# Designing a minibinder against a Pseudoalteromonas DUF2846 domain-containing protein

Target sequence: MTKHLITLLLLCNLFACAMSPFNNDIKQGHFRIENTSYDNNQGRKEYVYLMCHKHKPATWVTARQYPAGKHNIWVKATYQEANNHNSYQVAFANFNLTLPAGGNYQLAHTIHDESISIWLQDINTLSAKSEVITAKLTRNNIANSTKLINQCKQGTV

Starting binder sequence: SREELIRILIKQIIELYRRIAAILAGDDDDGDDEEQSPSPSEPDIMELTSMIRQLIELIAKLIRQ

This is the structural model for those sequences.
């Protein structure tokens, strides 16, 4: 009895989730980019997210939407280990893309050695929508932070 | 002067702590076109913490000169 009730509740939850994403995901005339994170469950965390929003530095959020068309997109990647504040590393990538309305994309990445490869892909088909940009993960410093703030003032997103 | 530089670095550290507190409190800037995470922005907190650590190390070097 109890196991059948739990199974039924799980099925209801799956059904609701499938309906929710299709009801309100993307505004008319817009595309969506989902930021990404990875946790190896041993303290290593990797984030790849839109660096700028409305000409200002952006914090990590799940996703953002923008009007279709041509965009200059800055992406920030971070790498960290939970118990080592000196492990924090960053990389940056710039994409110039023309994206259609209704597109649902995600930022994808792989790390190899001291480098990270970043690209934009369709969230459902995983087909690439950008070139792959490879950048070196380095320690952040105060001068780099100021430079990136100025880059956001000049970009579209 | 060295004293003026140290004073400037301390002011920068205070501002970075203020930004961390704002993130933890959920007082981040403009979120109209975003899908929010239920938790504070961990990568941004780690970035600010790393900057504070670098500033503290620089102040320590200036004091030893």
């Amino acid at each position: 009895m109890t196991k059948h009730l739990i199974t039924l509740l799980l099925l209801c939850n799956l059904f609701a989730c499938a309906m929710s994403p299709f009801n309100n995901d993307i505004k008319q005339g817009h595309f969506r980019i989902e930021n990404t994170s990875y946790d190896n469950n041993q303290g290593r965390k990797e984030y790849v997210y839109l660096m700028c929003h409305k000409h200002k530095p952006a914090t990590w959020v799940t996703a953002r939407q923008y009007p279709a068309g041509k965009h200059n997109i800055w992406v920030k990647a971070t790498y960290q280990e939970a118990n080592n504040h000196n492990s924090y590393q960053v990389a940056f990538a710039n994409f110039n893309l023309t994206l259609p309305a209704g597109g649902n994309y995600q930022l994808a990445h792989t790390i190899h050695d001291e480098s990270i490869s970043i690209w934009l892909q369709d969230i459902n088909t995983l087909s690439a929508k950008s070139e792959v940009i490879t950048a070196k993960l380095t320690r952040n410093n105060i001068a780099n932070s100021t430079k990136l703030i100025n880059q956001c003032k000049q970009g579209t997103v | 002067s060295r004293e003026e530089l140290i004073r400037i670095l301390i002011k920068q550290i205070i501002e970075l702590y203020r930004r961390i507190a704002a993130i933890l409190a959920g007082d981040d800037d403009d979120g109209d076109d975003e899908e929010q995470s239920p938790s504070p922005s961990e990568p941004d907190i780690m970035e600010l913490t790393s900057m504070i650590r670098q500033l503290i190390e620089l102040i320590a070097k200036l004091i030893r000169q």

All structures and mutation effects described here come from computation, not from experiment.

## The acidic loop and helix 2

What does D30A/Q36E/Q54H do to the starting design? It is predicted to weaken binding greatly. Originally, the binder's loop residue Asp30 forms a salt bridge with target Lys54, Gln36 makes little contact, and Gln54 in helix 2 hydrogen-bonds to the backbone of target Asn140. The mutant cannot be placed reliably on the target, so the cause is unclear. The starting design remains the current lead.

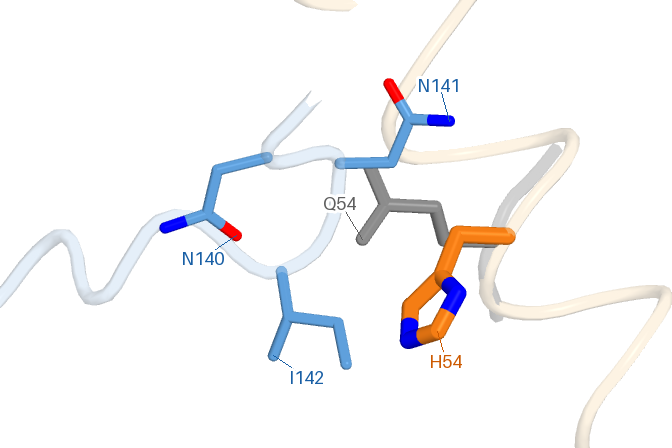
Q54H near target Asn140, Asn141 and Ile142, with the old side chain in gray, the new one in orange and target residues in blue. Here and below, any dashes link polar atoms that lie close in one sampled model; only those that persist from model to model count as bonds in the text.

How does S50V/M51F, in helix 2, fare? It ranks higher and becomes the current lead. Val50 keeps serine's contact with target Tyr88 and adds His85. Where Met51 only grazes target Asn140 and Ser145, Phe51 rests against both, plus Asn141 and Ile142. Fuller nonpolar coverage probably helps, though neither mutation can be credited alone.

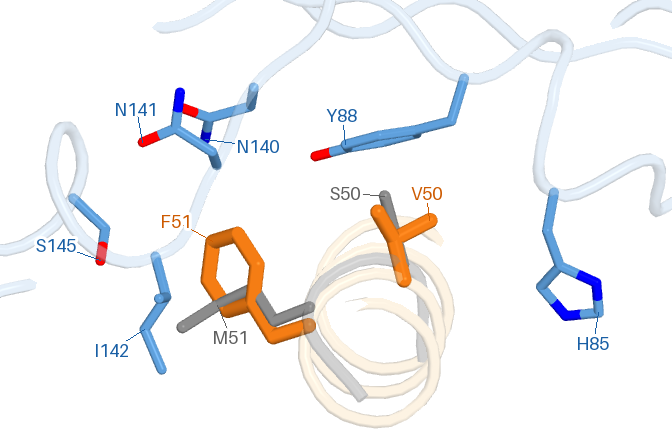
S50V/M51F with target His85, Tyr88, Asn140, Asn141, Ile142 and Ser145.

What follows from D32F/E34K/T49R/F51I? Predicted binding weakens. The loop mutations remove salt bridges to target Lys54 and Arg64, and put a positive lysine beside that arginine. In helix 2, Arg49 loses threonine's contact with target His85, while Ile51 only skims the patch that phenylalanine covers. Any of these could contribute.

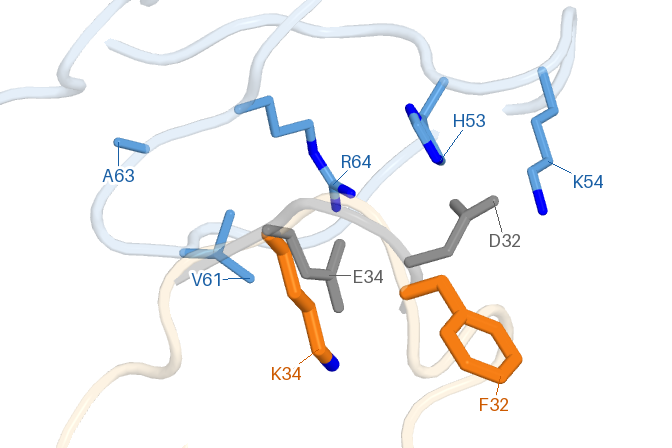
D32F/E34K beside target His53, Lys54, Val61 and Arg64.

## The target's aromatic patch

Where does S37Y/E42Y rank? Lower than the current lead. In the binder's loop, Tyr37 lies against target Thr62, whereas serine meets Trp60. In helix 2, Tyr42 touches target Lys45 and Tyr47 but lacks glutamate's salt bridge to Lys45 and hydrogen bonds to Tyr47 and Gln80. A ring may be a poor substitute for those polar links.

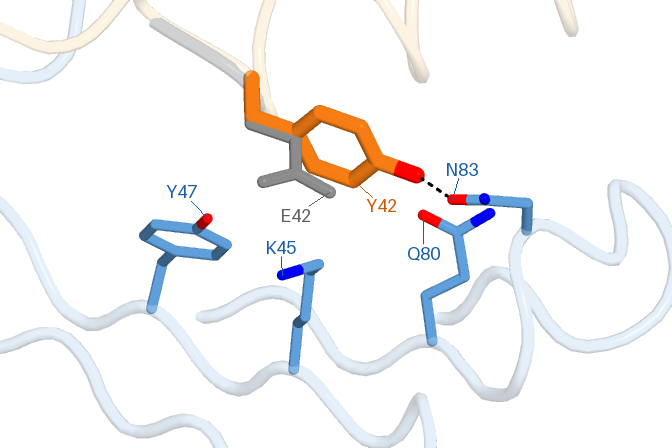
E42Y among target Lys45, Tyr47 and Gln80.

What is the effect of E34W/P43I? This mutant ranks far lower. Trp34 trades the loop's salt bridge with target Arg64 for contact with Val61. Binder Pro43 nestles among target Tyr47, Tyr49, Trp60 and Thr78, and isoleucine there loses Tyr49. Nearby, binder Ser41 and Asp44 lose hydrogen bonds to target Trp60 and Tyr49, respectively, suggesting that the rigid proline helps position its neighbours.

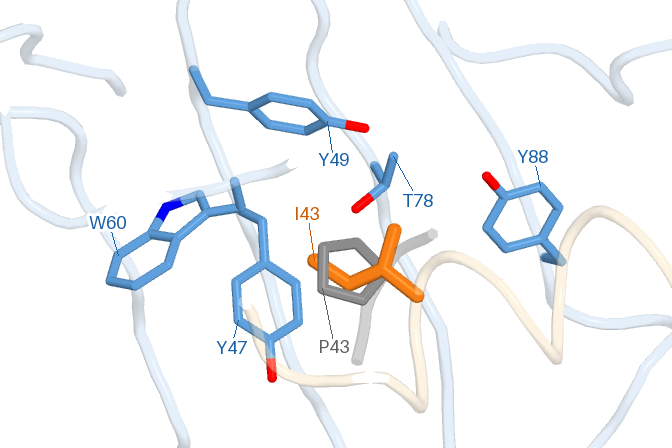
P43I against target Tyr47, Tyr49, Trp60 and Thr78.

## The loop and the surface around target His85 and Tyr88

How does D28F/S39N/R53Y compare? It is predicted to weaken binding. In the loop, Phe28 sits closer against target Thr59 than aspartate does, and position 39 still has no lasting partner. In helix 2, Tyr53 touches target His85 without arginine's hydrogen bond. That loss may matter, as may the vanished salt bridge between binder Asp32 and target Lys54.

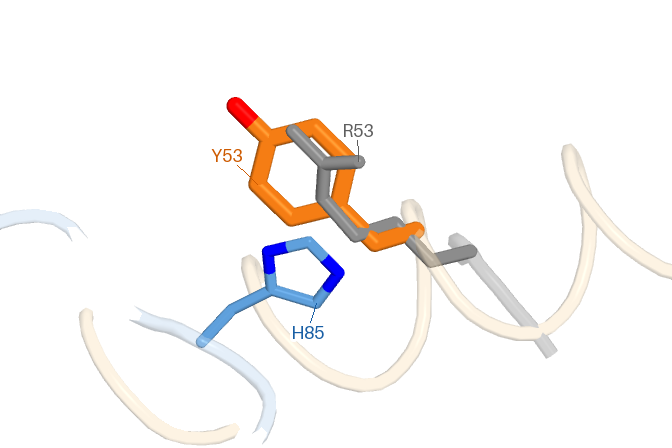
R53Y next to target His85.

What happens with D33P/E34P/E35D/F51L? The design ranks lower. The prolines remove salt bridges to target Lys27 and Arg64, and position 33 loses its backbone hydrogen bond with Gln65. Asp35 keeps the bridge to target Arg32 but drops the backbone pairing with Thr62, while Leu51 covers less than phenylalanine. Proline restricts the backbone and lacks an amide hydrogen, so it may hinder the loop's pairing with the target.

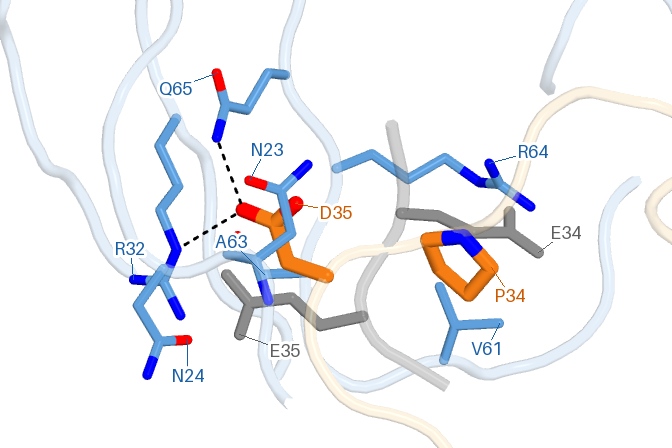
E34P/E35D with target Arg32, Val61, Ala63, Arg64 and Gln65.

What does M46E/E47M do in helix 2? Predicted binding weakens sharply. In the current lead, Met46 lies against target Gln80, His85 and Tyr88, while Glu47 pairs with target Lys76 and hydrogen-bonds to Tyr88 and Asn140. The swap yields no trustworthy complex. Since overall charge is unchanged, the placement of the nonpolar and acidic groups appears to matter.

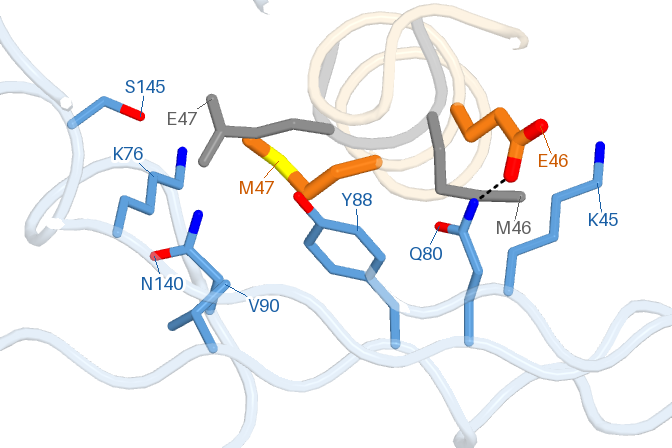
M46E/E47M near target Lys76, Gln80, Tyr88 and Asn140.

How does Q36R/F51L turn out? It ranks about the same, and the current lead is kept. Loop position 36 stays at the fringe of the interface. Leu51 retains target Asn141 and Ile142 while giving up Asn140 and Ser145, and binder Glu47 loses its hydrogen bond to target Tyr88. Leucine thus seems tolerable, which points toward the loop mutations as the problem in D33P/E34P/E35D/F51L.

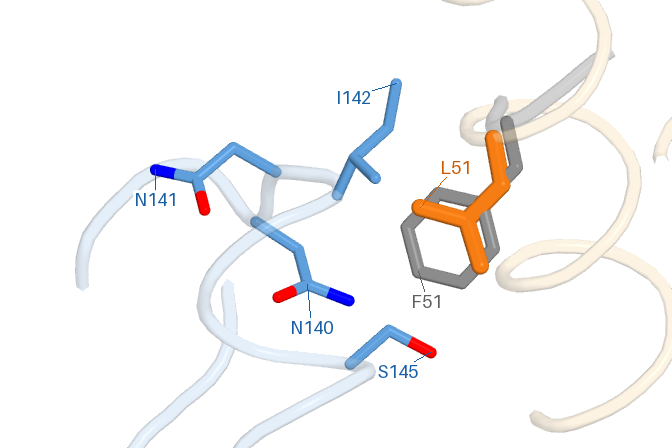
F51L beside target Asn140, Asn141, Ile142 and Ser145.

## Where the loop meets helix 2

What comes of E34M/D44S? It ranks far lower. In the current lead, Glu34 pairs with target Arg64, and Asp44 hydrogen-bonds to target Tyr49 and the Trp60 backbone. Serine may be too short to reach both partners, but the mutant's placement is too uncertain to show this.

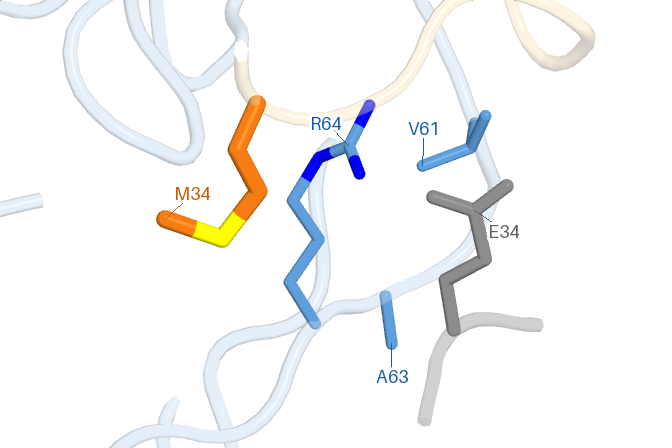
E34M near target Val61, Ala63 and Arg64, with the mutant overlaid on the earlier design's pose.

How does the binder respond to D29P/S37T/S41G/V50A? Binding is predicted to weaken greatly. Position 29 has no stable contact either way, and Thr37 leaves target Trp60 to hydrogen-bond with Thr62. Gly41 loses serine's hydrogen bond to the Trp60 backbone, and Ala50 gives up most of valine's contact with target His85 and Tyr88. Salt bridges to target Lys27 and Arg32 also disappear, so the cost may be spread widely.

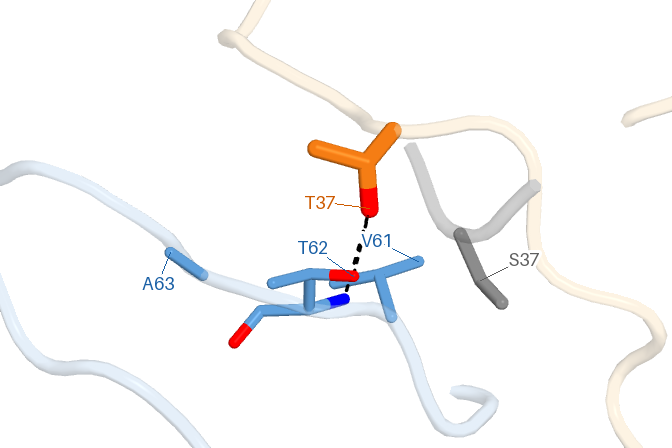
S37T near target Val61, Thr62 and Ala63, with the old binder overlaid on the new pose.

Where does D32Q/P43I/Q54T land? It ranks far below the current lead, with no dependable model of the complex. The replaced residues supply a salt bridge to target Lys54 (Asp32), a fit into the aromatic patch (Pro43), and hydrogen bonds to the backbone of target Asn140 and Ile142 (Gln54). Suspicion falls on P43I again, though it is not tested alone.

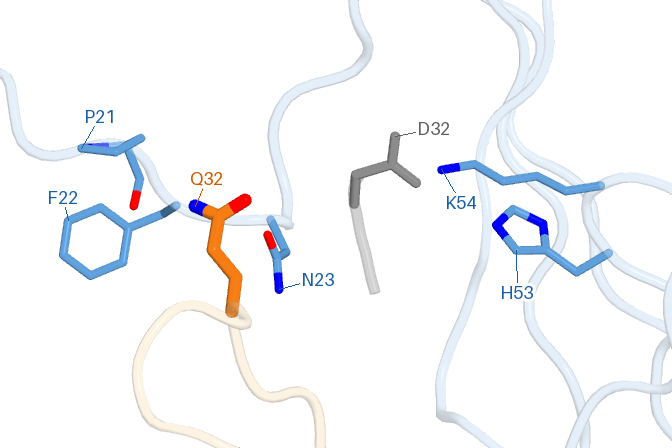
D32Q near target His53 and Lys54, with the mutant superimposed on the earlier design's pose.

What about P43I/D44L/E47W/Q54S? These helix 2 mutations are predicted to weaken binding severely. Leucine cannot reproduce Asp44's hydrogen bonds to target Tyr49 and Trp60, nor tryptophan Glu47's salt bridge to target Lys76. The binder also gives up Pro43's ring and Gln54's reach. With no reliable bound structure, these explanations remain inferences.

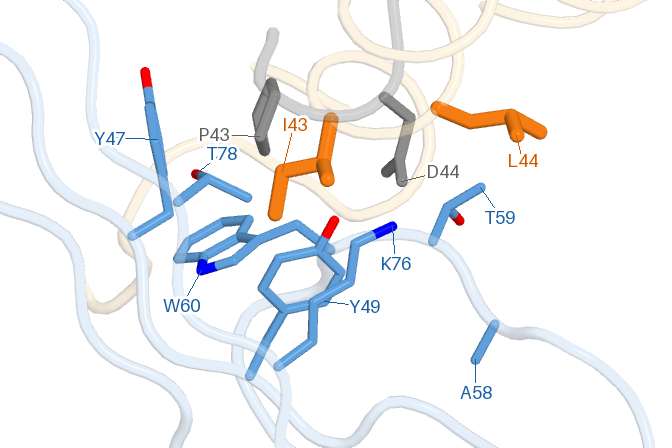
P43I/D44L near target Tyr47, Tyr49, Thr59 and Trp60, with the mutant overlaid on the earlier design's pose.

What does D28F/S39N/P40S/S41G do in the loop? It is predicted to strengthen binding, and all four mutations join the current lead. Phe28 settles against target Thr59. Position 39, previously unengaged, now hydrogen-bonds to target Ser37 and touches Trp60. Ser40 makes only light contact, while Gly41 bonds to the Trp60 backbone through its own backbone.

Three of these mutations also occur in lower-ranking mutants, so context matters. Replacing Pro40 and adding glycine together may let the loop settle differently.

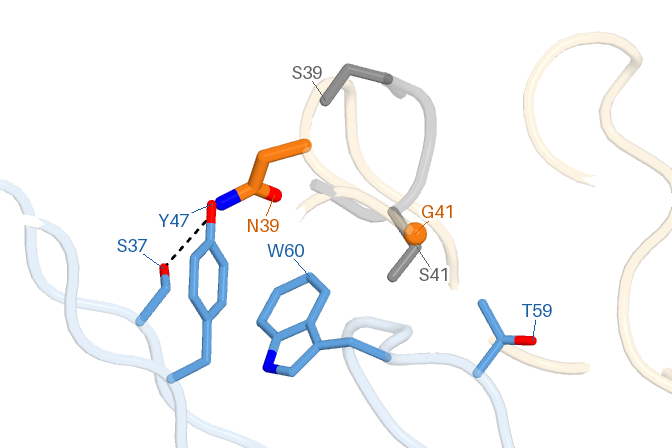
S39N/S41G with target Ser37, Tyr47, Thr59 and Trp60.

## Along target Thr59 to Gln65

How does E34M/E35Y/Q54N rank? Lower than the current lead. Met34 and Tyr35 give up salt bridges to target Arg64 and Arg32, although Tyr35 preserves the backbone pairing and adds hydrogen bonds to target Asp25 and Gln65. Asn54 makes no persistent contact, perhaps because it is too short to reach the backbone of target Asn140 and Ile142 as glutamine does.

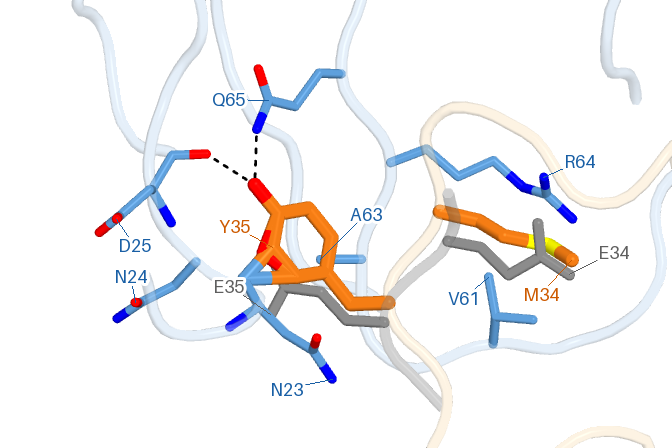
E34M/E35Y beside target Asp25, Val61, Ala63, Arg64 and Gln65.

What results from S37N/D44Q? Predicted binding is much weaker. Asn37 keeps the hydrogen bond to target Thr62 and adds contact with Trp60. Gln44 bonds to target Thr59 in place of Tyr49 and the Trp60 backbone, and binder Asn39 also leaves Trp60. D44Q looks the likelier cause, since aspartate's length and charge seem matched to this site.

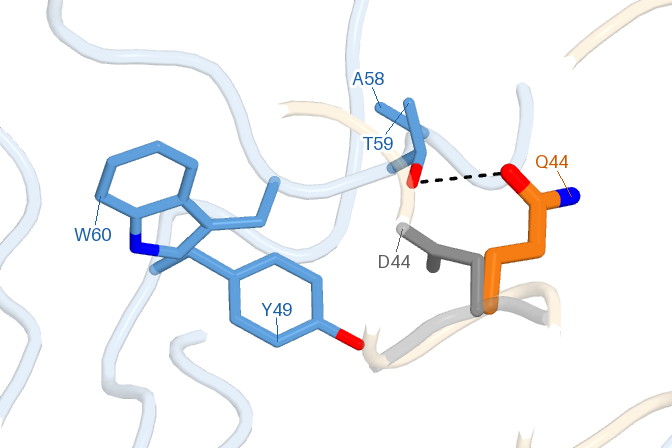
D44Q among target Tyr49, Ala58, Thr59 and Trp60.

How does E34G/Q36R/N39R fare? It ranks higher and is carried forward as the current lead. Arg39 stays against target Trp60 and exchanges a hydrogen bond to target Ser37 for a salt bridge with target Asp39. Arg36 remains peripheral. Gly34 loses the bridge to target Arg64, but binder Asp30 takes up that partner as binder Asp29 shifts to target Lys56. The new charge pairs plausibly explain the gain, though no mutation is isolated.

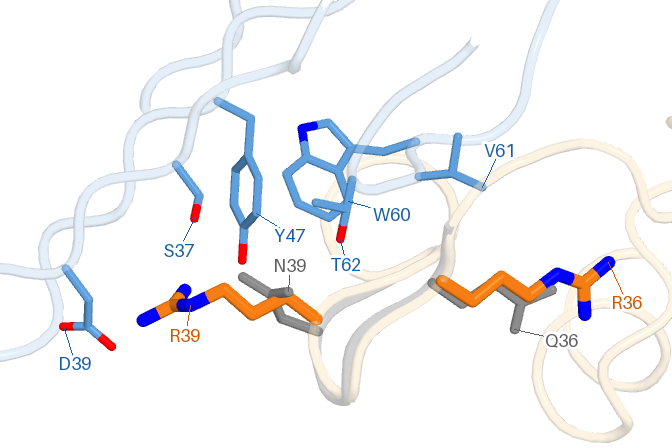
Q36R/N39R with target Ser37, Asp39, Trp60, Val61 and Thr62.

## The flanks of the helix 2 site

What is the effect of S40A/E42W? The mutant ranks far lower. Loop position 40 makes little contact in either form. Trp42 merely brushes target Tyr47, whereas glutamate hydrogen-bonds to it and pairs with target Lys45. As with E42Y, this suggests a preference for an acid over a ring, although the loop's salt bridges also rearrange.

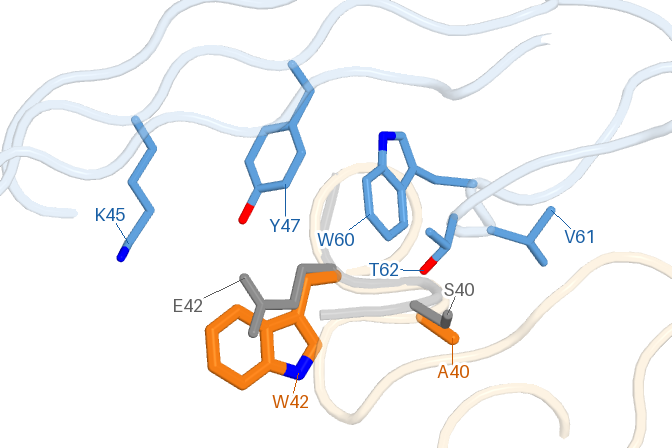
S40A/E42W near target Lys45, Tyr47 and Trp60.

What happens with I23L/D29E/S40A/F51Q? It is predicted to weaken binding, so the current lead stays. Leu23 in helix 1 gains only faint contact with target Thr59, and Ala40 remains marginal. Glu29 loses the salt bridge to target Lys56. Polar Gln51 loses phenylalanine's contact with target Asn141 and Ile142, consistent with that patch preferring a nonpolar partner.

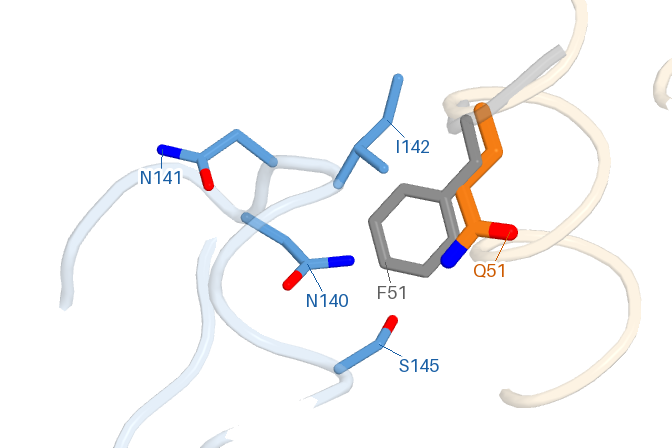
F51Q beside target Asn140, Asn141, Ile142 and Ser145.

## The whole interface

The best design carries D28F/E34G/Q36R/S39R/P40S/S41G/S50V/M51F. It ranks far higher than the start, and its interface is modelled with confidence.

Final sequence: SREELIRILIKQIIELYRRIAAILAGDFDDGDDGERSPRSGEPDIMELTVFIRQLIELIAKLIRQ

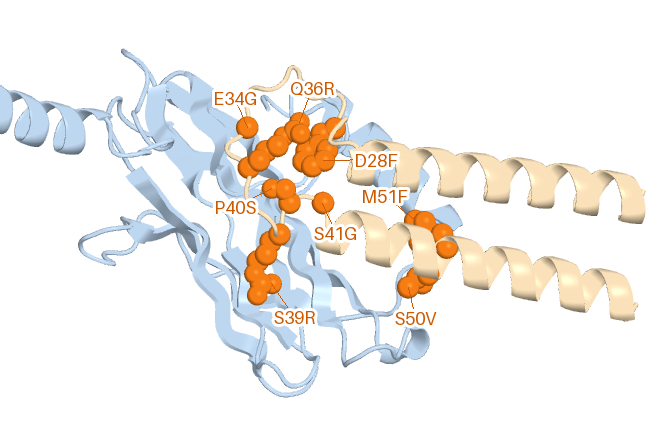
The final complex, with the target in pale blue, the binder in pale orange and side chains that differ from the start as orange spheres.

The predictions favor a helix 2 anchored by Glu42, Pro43 and Asp44: an acid for target Lys45, a compact ring for target Tyr47, Tyr49 and Trp60, and a short acid that hydrogen-bonds to Tyr49 and the Trp60 backbone. Further along, they favor nonpolar Met46 and Val50 around target Tyr88, Glu47 opposite target Lys76, and Phe51 and Leu55 against target Ile142, with leucine apparently tolerated at 51. Long polar side chains, Arg53 and Gln54, reach target His85 and the backbone of Asn140 and Ile142.

In the loop, the favored arrangement has Phe28 against target Thr59 and Val61, with acids facing target Lys54, Lys56 and Arg64, though which acid serves which partner can vary. Binder Glu35 pairs with target Arg32, and binder Arg39 with target Asp39. Backbone hydrogen bonds tie Glu35 to target Thr62 and Ala63, and Gly41 to target Trp60.

Because every mutant combines mutations, the cautions are inferences. The predictions argue against aromatics at binder position 42, replacing Pro43 or Asp44, swapping 46 and 47, prolines at 33 and 34, a polar residue at 51, and shorter side chains at 54.